The starting design was a 76-residue minibinder that laid two helices and a tail loop against a fungal tRNA(adenine(34)) deaminase.

Target sequence: MNNQTENSPTSVVDNTDQDDRIRNKRLGFMREALKMAEEAYTVSEVPVGCVFVHDDRVVGRGRNETNVMKNGTRHAELVAIDRMLAPNSGFKSEDFGATDLYVTVEPCIMCASALRQVGIRSVFYGCANDRFGGCESVLHVNSDEGIDGSPYPSEGGYYRDEAVLYLRKFYVRENTSAPAPRKKANRILKTQDLEIGGHDE

Starting design: DDDDDDDEEAAAKAAFMAQMERLMMKIARKLADKMRKSKSEEDREYYRRRLEGLGQFLIQVYFYVNHGKFFFFLRR

Modelled complex:
């Protein structure tokens, strides 16, 4: 029963009830993002999904499309932003400042920069992006000083374990789908250090 | 005839963006590694600024190619 009548004693509702209501709303939107991640999973894309929310309504959706498009810029967030910026989308770009993003995986550095440039209000995410996370794990593009665009808050942990599970299922399936088994020694010895600090230019 | 040329040009632009992103992300990986390995806050801040600038530049190019805009210029 999420919508109580005027008989609810709202004047006596403590912060715990209000916090639960806000959290449940955010979890509902994150579940919509997880549906997009599942869609990516079923078509053999990295299972990342997102929704943009304005006035408590989903106004944009995206999922990872990097493999099918052979284009590393086709992250869920940029796919959705492209659709929202299209001339006939019905979304006004000035409304990004009152729009929240829900994404199953922490935005990478590229996407965190895009969100700052369009002026996103807030970002909620599921699990961390340890390799290239731009909101916590590697950089704080969302909040660091000296970066152009409006800073924005970011908070993770919304369905974190489910987001992680999709990523694990995807990479297990990709590993077992190899045409021939790869030797474990090759995977162990694949790291190469690149010392590119000094260019011979 | 013109339609064929437009399709080839669109495919070339998409291939260019994909190559650009791959190159920039290779550079970003190296900068992130150097930042993590830095012994001083001064060096770490240098690599942090470079990495942040790379992300900004890549996205400015992305928005120009796909939408004909530079959001950064419009908001400043």
């Amino acid at each position: 029963m999420n919508n109580q009548t005027e008989n609810s004693p709202t004047s006596v509702v403590d912060n715990t009830d209000q916090d639960d209501r806000i959290r449940n709303k955010r979890l509902g939107f994150m579940r919509e993002a997880l549906k997009m991640a599942e869609e990516a999973y079923t078509v053999s894309e990295v299972p990342v999904g997102c929704v943009f929310v304005h006035d408590d309504r989903v106004v944009g959706r995206g999922r990872n499309e990097t493999n099918v498009m052979k284009n590393g810029t086709r992250h869920a967030e940029l796919v959705a932003i492209d659709r929202m910026l299209a001339p006939n989308s019905g979304f006004k770009s000035e409304d990004f400042g009152a729009t929240d993003l829900y994404v199953t995986v922490e935005p990478c550095i590229m996407c965190a920069s895009a969100l700052r440039q369009v002026g996103i209000r807030s970002v909620f995410y599921g699990c961390a992006n340890d390799r290239f996370g731009g909101c916590e794990s590697v950089l704080h593009v969302n909040s660091d000083e000296g970066i152009d665009g409006s800073p924005y808050p970011s908070e993770g942990g919304y369905y974190r374990d489910e987001a992680v599970l999709y990523l694990r299922k995807f990479y297990v399936r990709e590993n077992t789908s190899a045409p021939a088994p790869r030797k474990k020694a090759n995977r162990i010895l694949k790291t190469q250090d690149l010392e590119i600090g000094g260019h011979d230019e | 005839d013109d339609d064929d040329d437009d399709d080839e040009e669109a495919a070339a632009k998409a291939a260019f963006m994909a190559q650009m992103e791959r190159l920039m992300m290779k550079i970003a990986r190296k900068l992130a590694d150097k930042m993590r390995k830095s012994k001083s806050e001064e060096d770490r801040e240098y690599y942090r600024r470079r990495l942040e600038g790379l992300g900004q530049f890549l996205i400015q190019v992305y928005f120009y190619v796909n939408h004909g805009k530079f959001f950064f210029f419009l908001r400043r």

The binder's second helix made most of the contacts. Its Leu58, Ile59 and Phe63 covered a hydrophobic patch including target Leu78, Ile81, Met110, Ala114 and Val118, while its Tyr62 and His67 hydrogen-bonded to target Asp82. The first helix ran past target Asn71, Thr73, Phe132 and Leu139, and the tail reached target Asp148. All structures and binding outcomes here were computed, and none was tested by experiment.

The first variant changed binder glutamate 52 to tyrosine, and predicted binding was improved. On the second helix, the glutamate had touched target Ile147 but sat near the like charge of Asp144. The tyrosine packed against target Leu139, His140, Val141, Asp144 and Ile147, hydrogen-bonding to Asp144 and the His140 backbone. Replacing repulsion with a ring that could both pack and donate a hydrogen bond probably explained the gain. This became the running best.

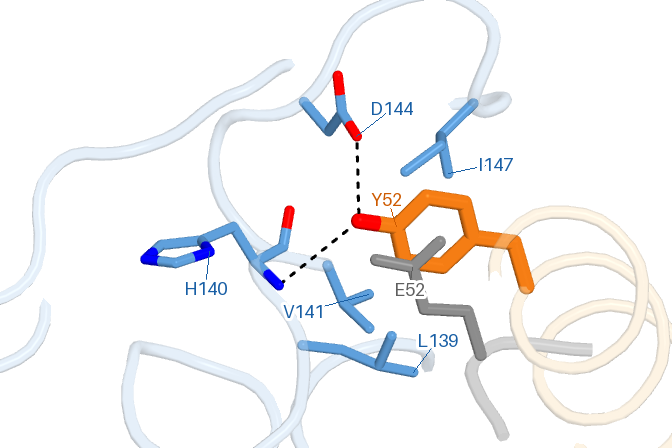
Glutamate 52 to tyrosine near target Leu139, His140, Val141, Asp144 and Ile147, with the old side chain gray, the new one orange and target residues blue. Throughout, dashed lines are the polar contacts of just the one model drawn; the description keeps to bonds found in a majority of the models.

Mutating glutamate 21 to tyrosine, on the first helix, had a positive predicted effect. The ring kept the glutamate's contacts with target Gly72 and Thr73 and also reached Met110, plausibly covering more of the hydrophobic patch. Binder Met17 also settled against target Thr73. The mutation was carried forward.

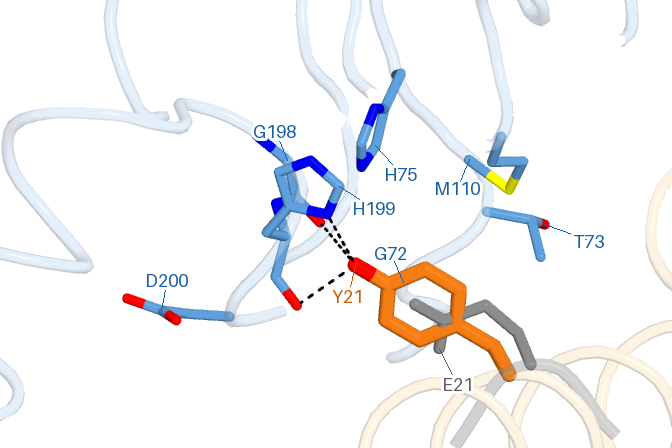
Glutamate 21 to tyrosine, with target Gly72, Thr73, His75 and Met110.

The next variant combined methionine 24 to tyrosine, methionine 25 to glutamate and alanine 32 to leucine, all on the first helix. Predicted binding was improved. Position 24 had made no stable contact, but as tyrosine it lay against target Met110 and hydrogen-bonded to its backbone. Leu32 packed against target Ile109 and Phe132, where alanine had only grazed Phe132, while Glu25 gave up the methionine's contact with that ring. The added packing may have outweighed the loss, though no mutation could be credited alone. All three entered the running best.

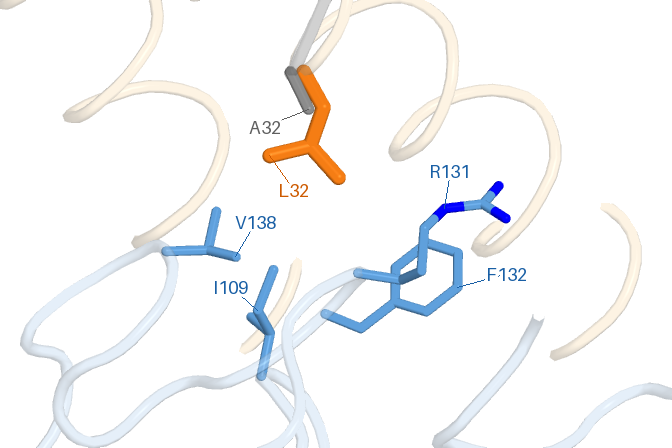
Alanine 32 to leucine, with target Ile109, Arg131, Phe132 and Val138.

Together, tyrosine 24 to phenylalanine, tyrosine 62 to arginine and histidine 67 to arginine reduced predicted binding. Phe24 still touched target Met110 but lacked the hydroxyl for the backbone hydrogen bond. Arg62 formed a salt bridge with target Asp82, yet brought its positive charge near target Arg74, to which the tyrosine had hydrogen-bonded. Arg67 lost the histidine's hold on target Asp82 and Leu85. Any of these could have contributed, and the variant was dropped.

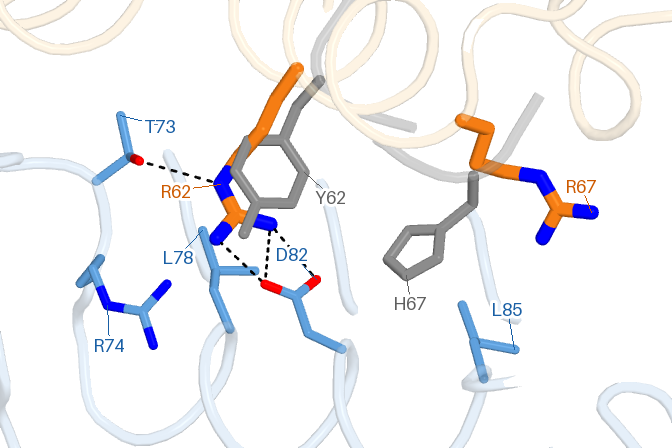
Tyrosine 62 to arginine and histidine 67 to arginine, with target Thr73, Arg74, Leu78, Asp82 and Leu85.

With glycine 55 to alanine, asparagine 66 to leucine and leucine 74 to glutamine, predicted binding was unchanged. On the second helix, Ala55 met target Ile109 where glycine had brushed Ser113, and Leu66 only skimmed target Asp82. Tail position 74 had no lasting contact either way. The running best stayed as it was.

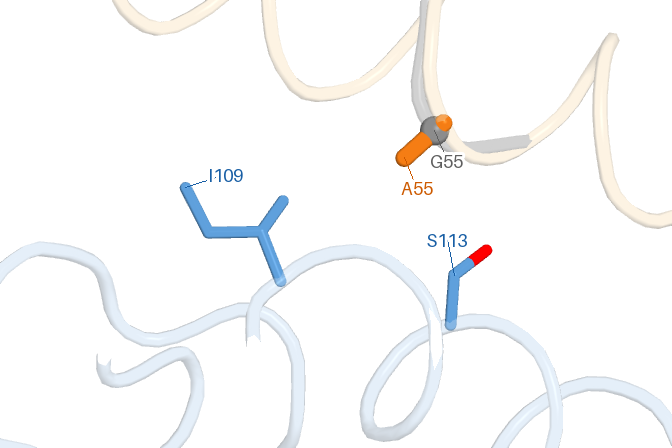
Glycine 55 to alanine, with target Ile109 and Ser113.

Aspartate 1 to asparagine, glutamine 56 to glycine and glutamine 60 to lysine were jointly neutral for predicted binding. The binder's first residue remained off the interface. On the second helix, Gly56 kept a backbone hydrogen bond to target Gln117 but lost packing against Ile147 and Asp148, while Lys60 turned a glancing contact with Asp148 into a salt bridge. None was kept.

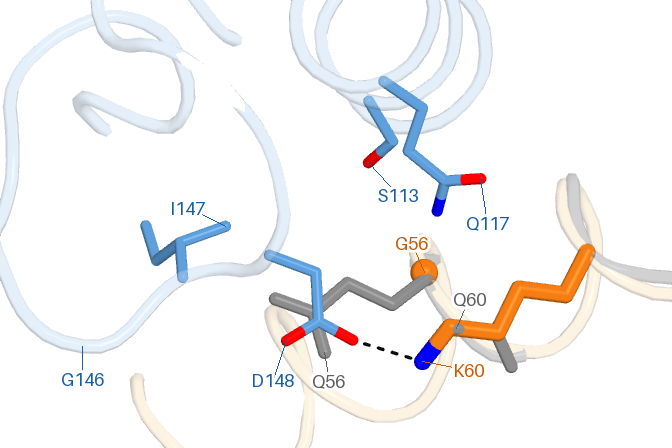
Glutamine 56 to glycine and glutamine 60 to lysine, with target Gln117, Ile147 and Asp148.

On its own, asparagine 66 to leucine left predicted binding unchanged. The asparagine had no persistent partner, and the leucine again just grazed target Asp82, a charged residue with little to offer a hydrocarbon side chain. Asn66 was retained.

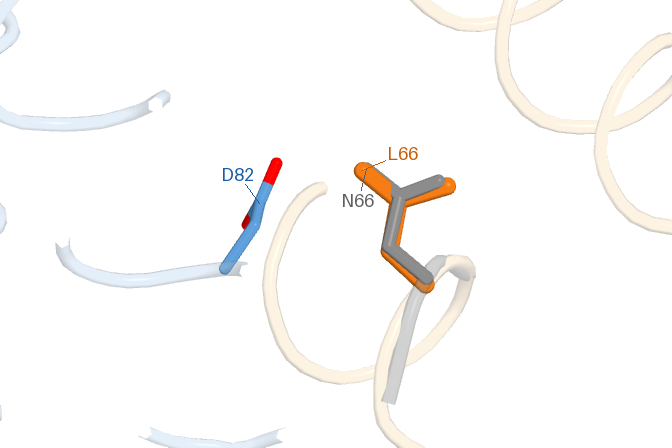
Asparagine 66 to leucine beside target Asp82.

Another variant carried alanine 14 to threonine, glutamate 25 to isoleucine and arginine 75 to methionine, with no net predicted effect. On the first helix, Thr14 added packing to an existing backbone hydrogen bond with target Asn71, and Ile25 restored contact with target Phe132. In the tail, Met75 lost the arginine's contact with target Asp148. These changes may have offset one another or each mattered little, and they were set aside.

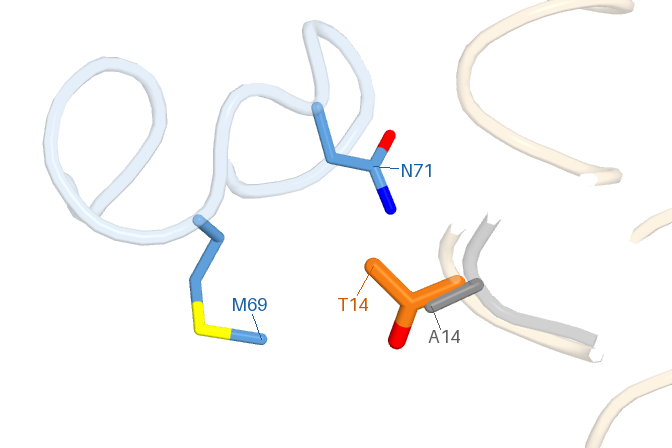
Alanine 14 to threonine, with target Met69 and Asn71.

Aspartate 6 to leucine made no appreciable difference to predicted binding. Neither side chain engaged the target from the binder's acidic opening loop, so the added hydrophobic surface apparently had nothing to cover. The running best kept its aspartate.

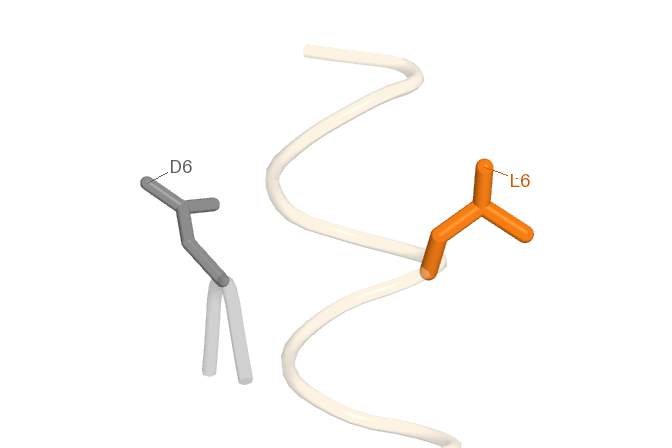
Aspartate 6 to leucine, with the old binder overlaid on the new pose and no target residue close enough to draw.

Glutamine 60 to lysine, now alone, also left predicted binding unchanged. The lysine packed against target Gln117 and paired with Asp148, both of which the glutamine had only brushed, but binder Phe72 lost contact with target Gln117 and Gly149. Salt bridges exposed to water often yield little, which may have applied here. The mutation was not adopted.

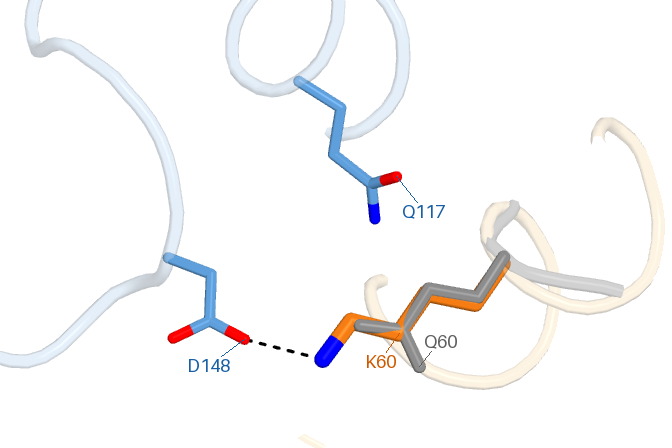
Glutamine 60 to lysine, with target Gln117 and Asp148.

For alanine 14 to lysine, isoleucine 59 to phenylalanine and histidine 67 to asparagine, the predicted effect was negative. Lys14 exchanged the hydrogen bond to target Asn71 for contacts with Met69. In the central patch, Phe59 reached target Val118 but lost Met110 and Ser113, and binder Phe63 came away from target Ile81, suggesting that the ring fitted less well than isoleucine. Asn67, like the earlier arginine, held neither target Asp82 nor Leu85. The causes could not be separated, and the running best stood.

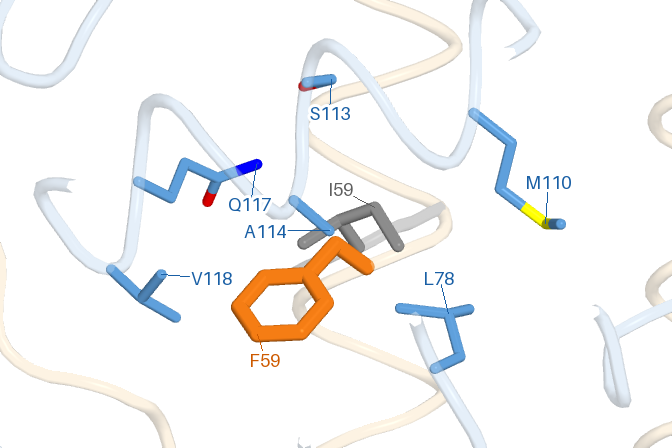
Isoleucine 59 to phenylalanine, with target Leu78, Met110, Ser113, Ala114, Gln117 and Val118.

Predicted binding held level after alanine 18 to asparagine, arginine 36 to histidine and phenylalanine 71 to histidine. On the first helix, Asn18 stayed against target Asn71 and added hydrogen bonds to the backbone of Lys70 and Gly72, while His36 lost the arginine's bond to the target Arg131 backbone. In the tail, His71 let go of target Gln117 and Val118, although binder Phe72 picked up Val118. This apparent trade was not carried forward.

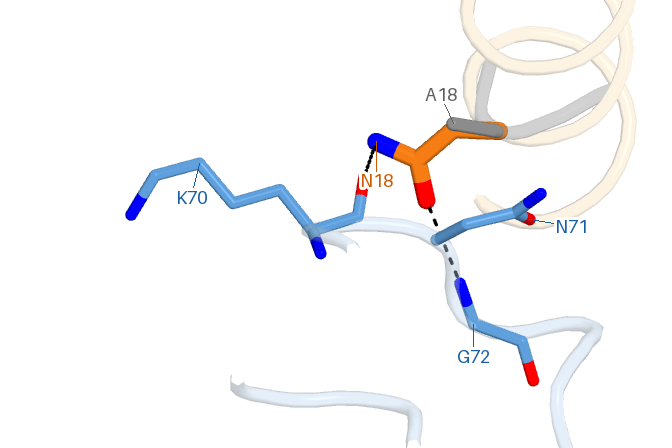
Alanine 18 to asparagine, with target Lys70, Asn71 and Gly72.

Taken singly, leucine 74 to glutamine was neutral for predicted binding. This tail position made no sustained contact as either residue, which probably explained its tolerance. Leu74 remained.

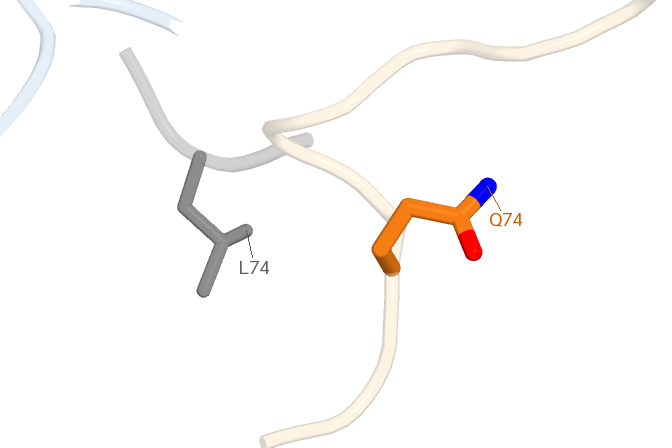
Leucine 74 to glutamine, with the old binder overlaid on the new pose and no target residue within drawing range.

When glutamine 56 to glycine was made by itself, predicted binding was unchanged. Packing against target Ile147 and Asp148 disappeared, but the hydrogen bond to Gln117 survived because it came from the binder's backbone. The side chain therefore seemed dispensable, though the running best kept it.

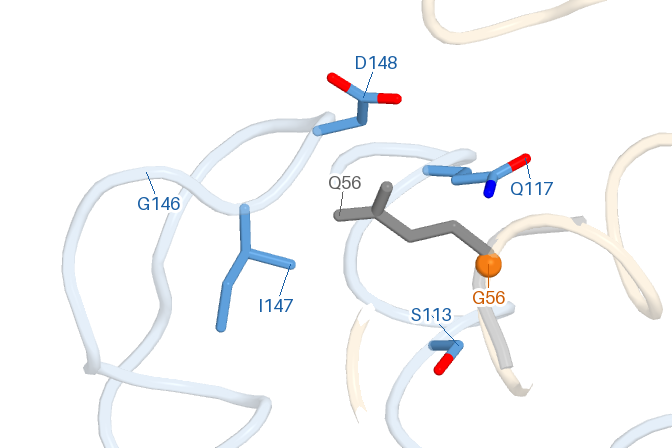
Glutamine 56 to glycine, with target Ser113, Gln117, Ile147 and Asp148.

Combining tyrosine 21 to glycine, arginine 48 to phenylalanine and arginine 49 to isoleucine sharply reduced predicted binding. Gly21 lost target Gly72 and Met110 and scarcely reached Thr73, and glycine also tends to weaken a helix. On the second helix, Phe48 packed against target Leu139 as the arginine had, but Ile49 lost a salt bridge to target Asp144 and a hydrogen bond to the Glu145 backbone. The losses at positions 21 and 49 were the likeliest causes, in unknown proportions. The variant was discarded.

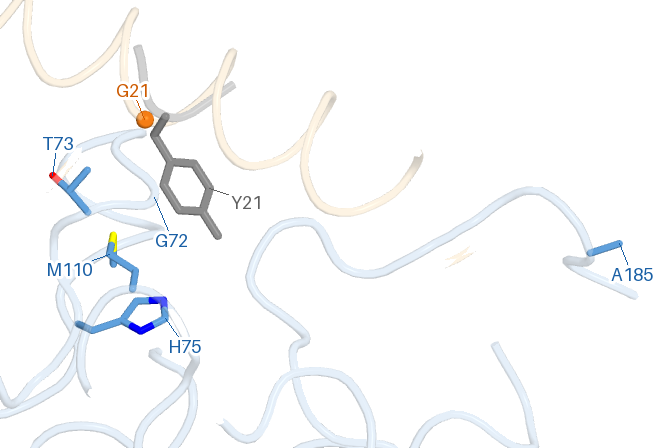
Tyrosine 21 to glycine, with target Gly72, Thr73, His75 and Met110.

The best design overall was the third variant, carrying Tyr21, Tyr24, Glu25, Leu32 and Tyr52. Its predicted binding was greatly improved over the start, and its interface was modelled with confidence.

Final design: DDDDDDDEEAAAKAAFMAQMYRLYEKIARKLLDKMRKSKSEEDREYYRRRLYGLGQFLIQVYFYVNHGKFFFFLRR

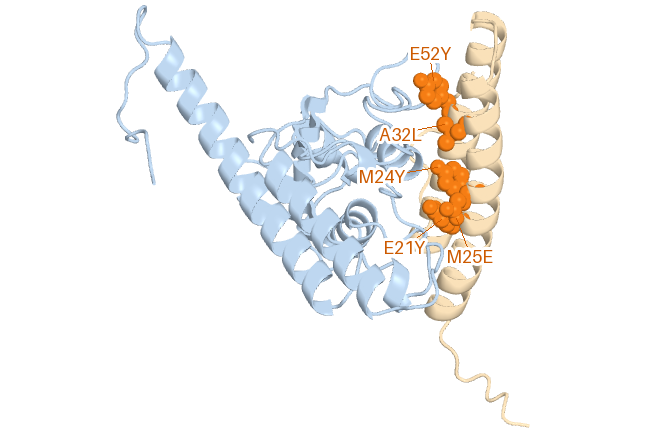
The final complex, with the target pale blue, the binder pale orange and side chains that differ from the start as orange spheres.

The predictions favored rings that combined packing with hydrogen bonding. The clearest support was for binder Tyr52, against the target loop from Leu139 to Ile147, and binder Tyr21, spanning target Thr73 and Met110. Binder Tyr24 at target Met110 and binder Leu32 at target Ile109 and Phe132 were favored only as part of a group. The modelled core relied on hydrophobic binder Leu58, Ile59 and Phe63, with Tyr62 and His67 hydrogen-bonding to target Asp82 and Arg49 pairing with target Asp144.

The predictions argued against an acidic residue at binder position 52, beside target Asp144. Less directly, since the mutations came in groups, they disfavored glycine at binder position 21, losing the charge at 49, a bulky ring at 59, arginine at 62 and replacing His67. Single changes at binder positions 6, 56, 60, 66 and 74 offered no predicted gain, even when they added a salt bridge.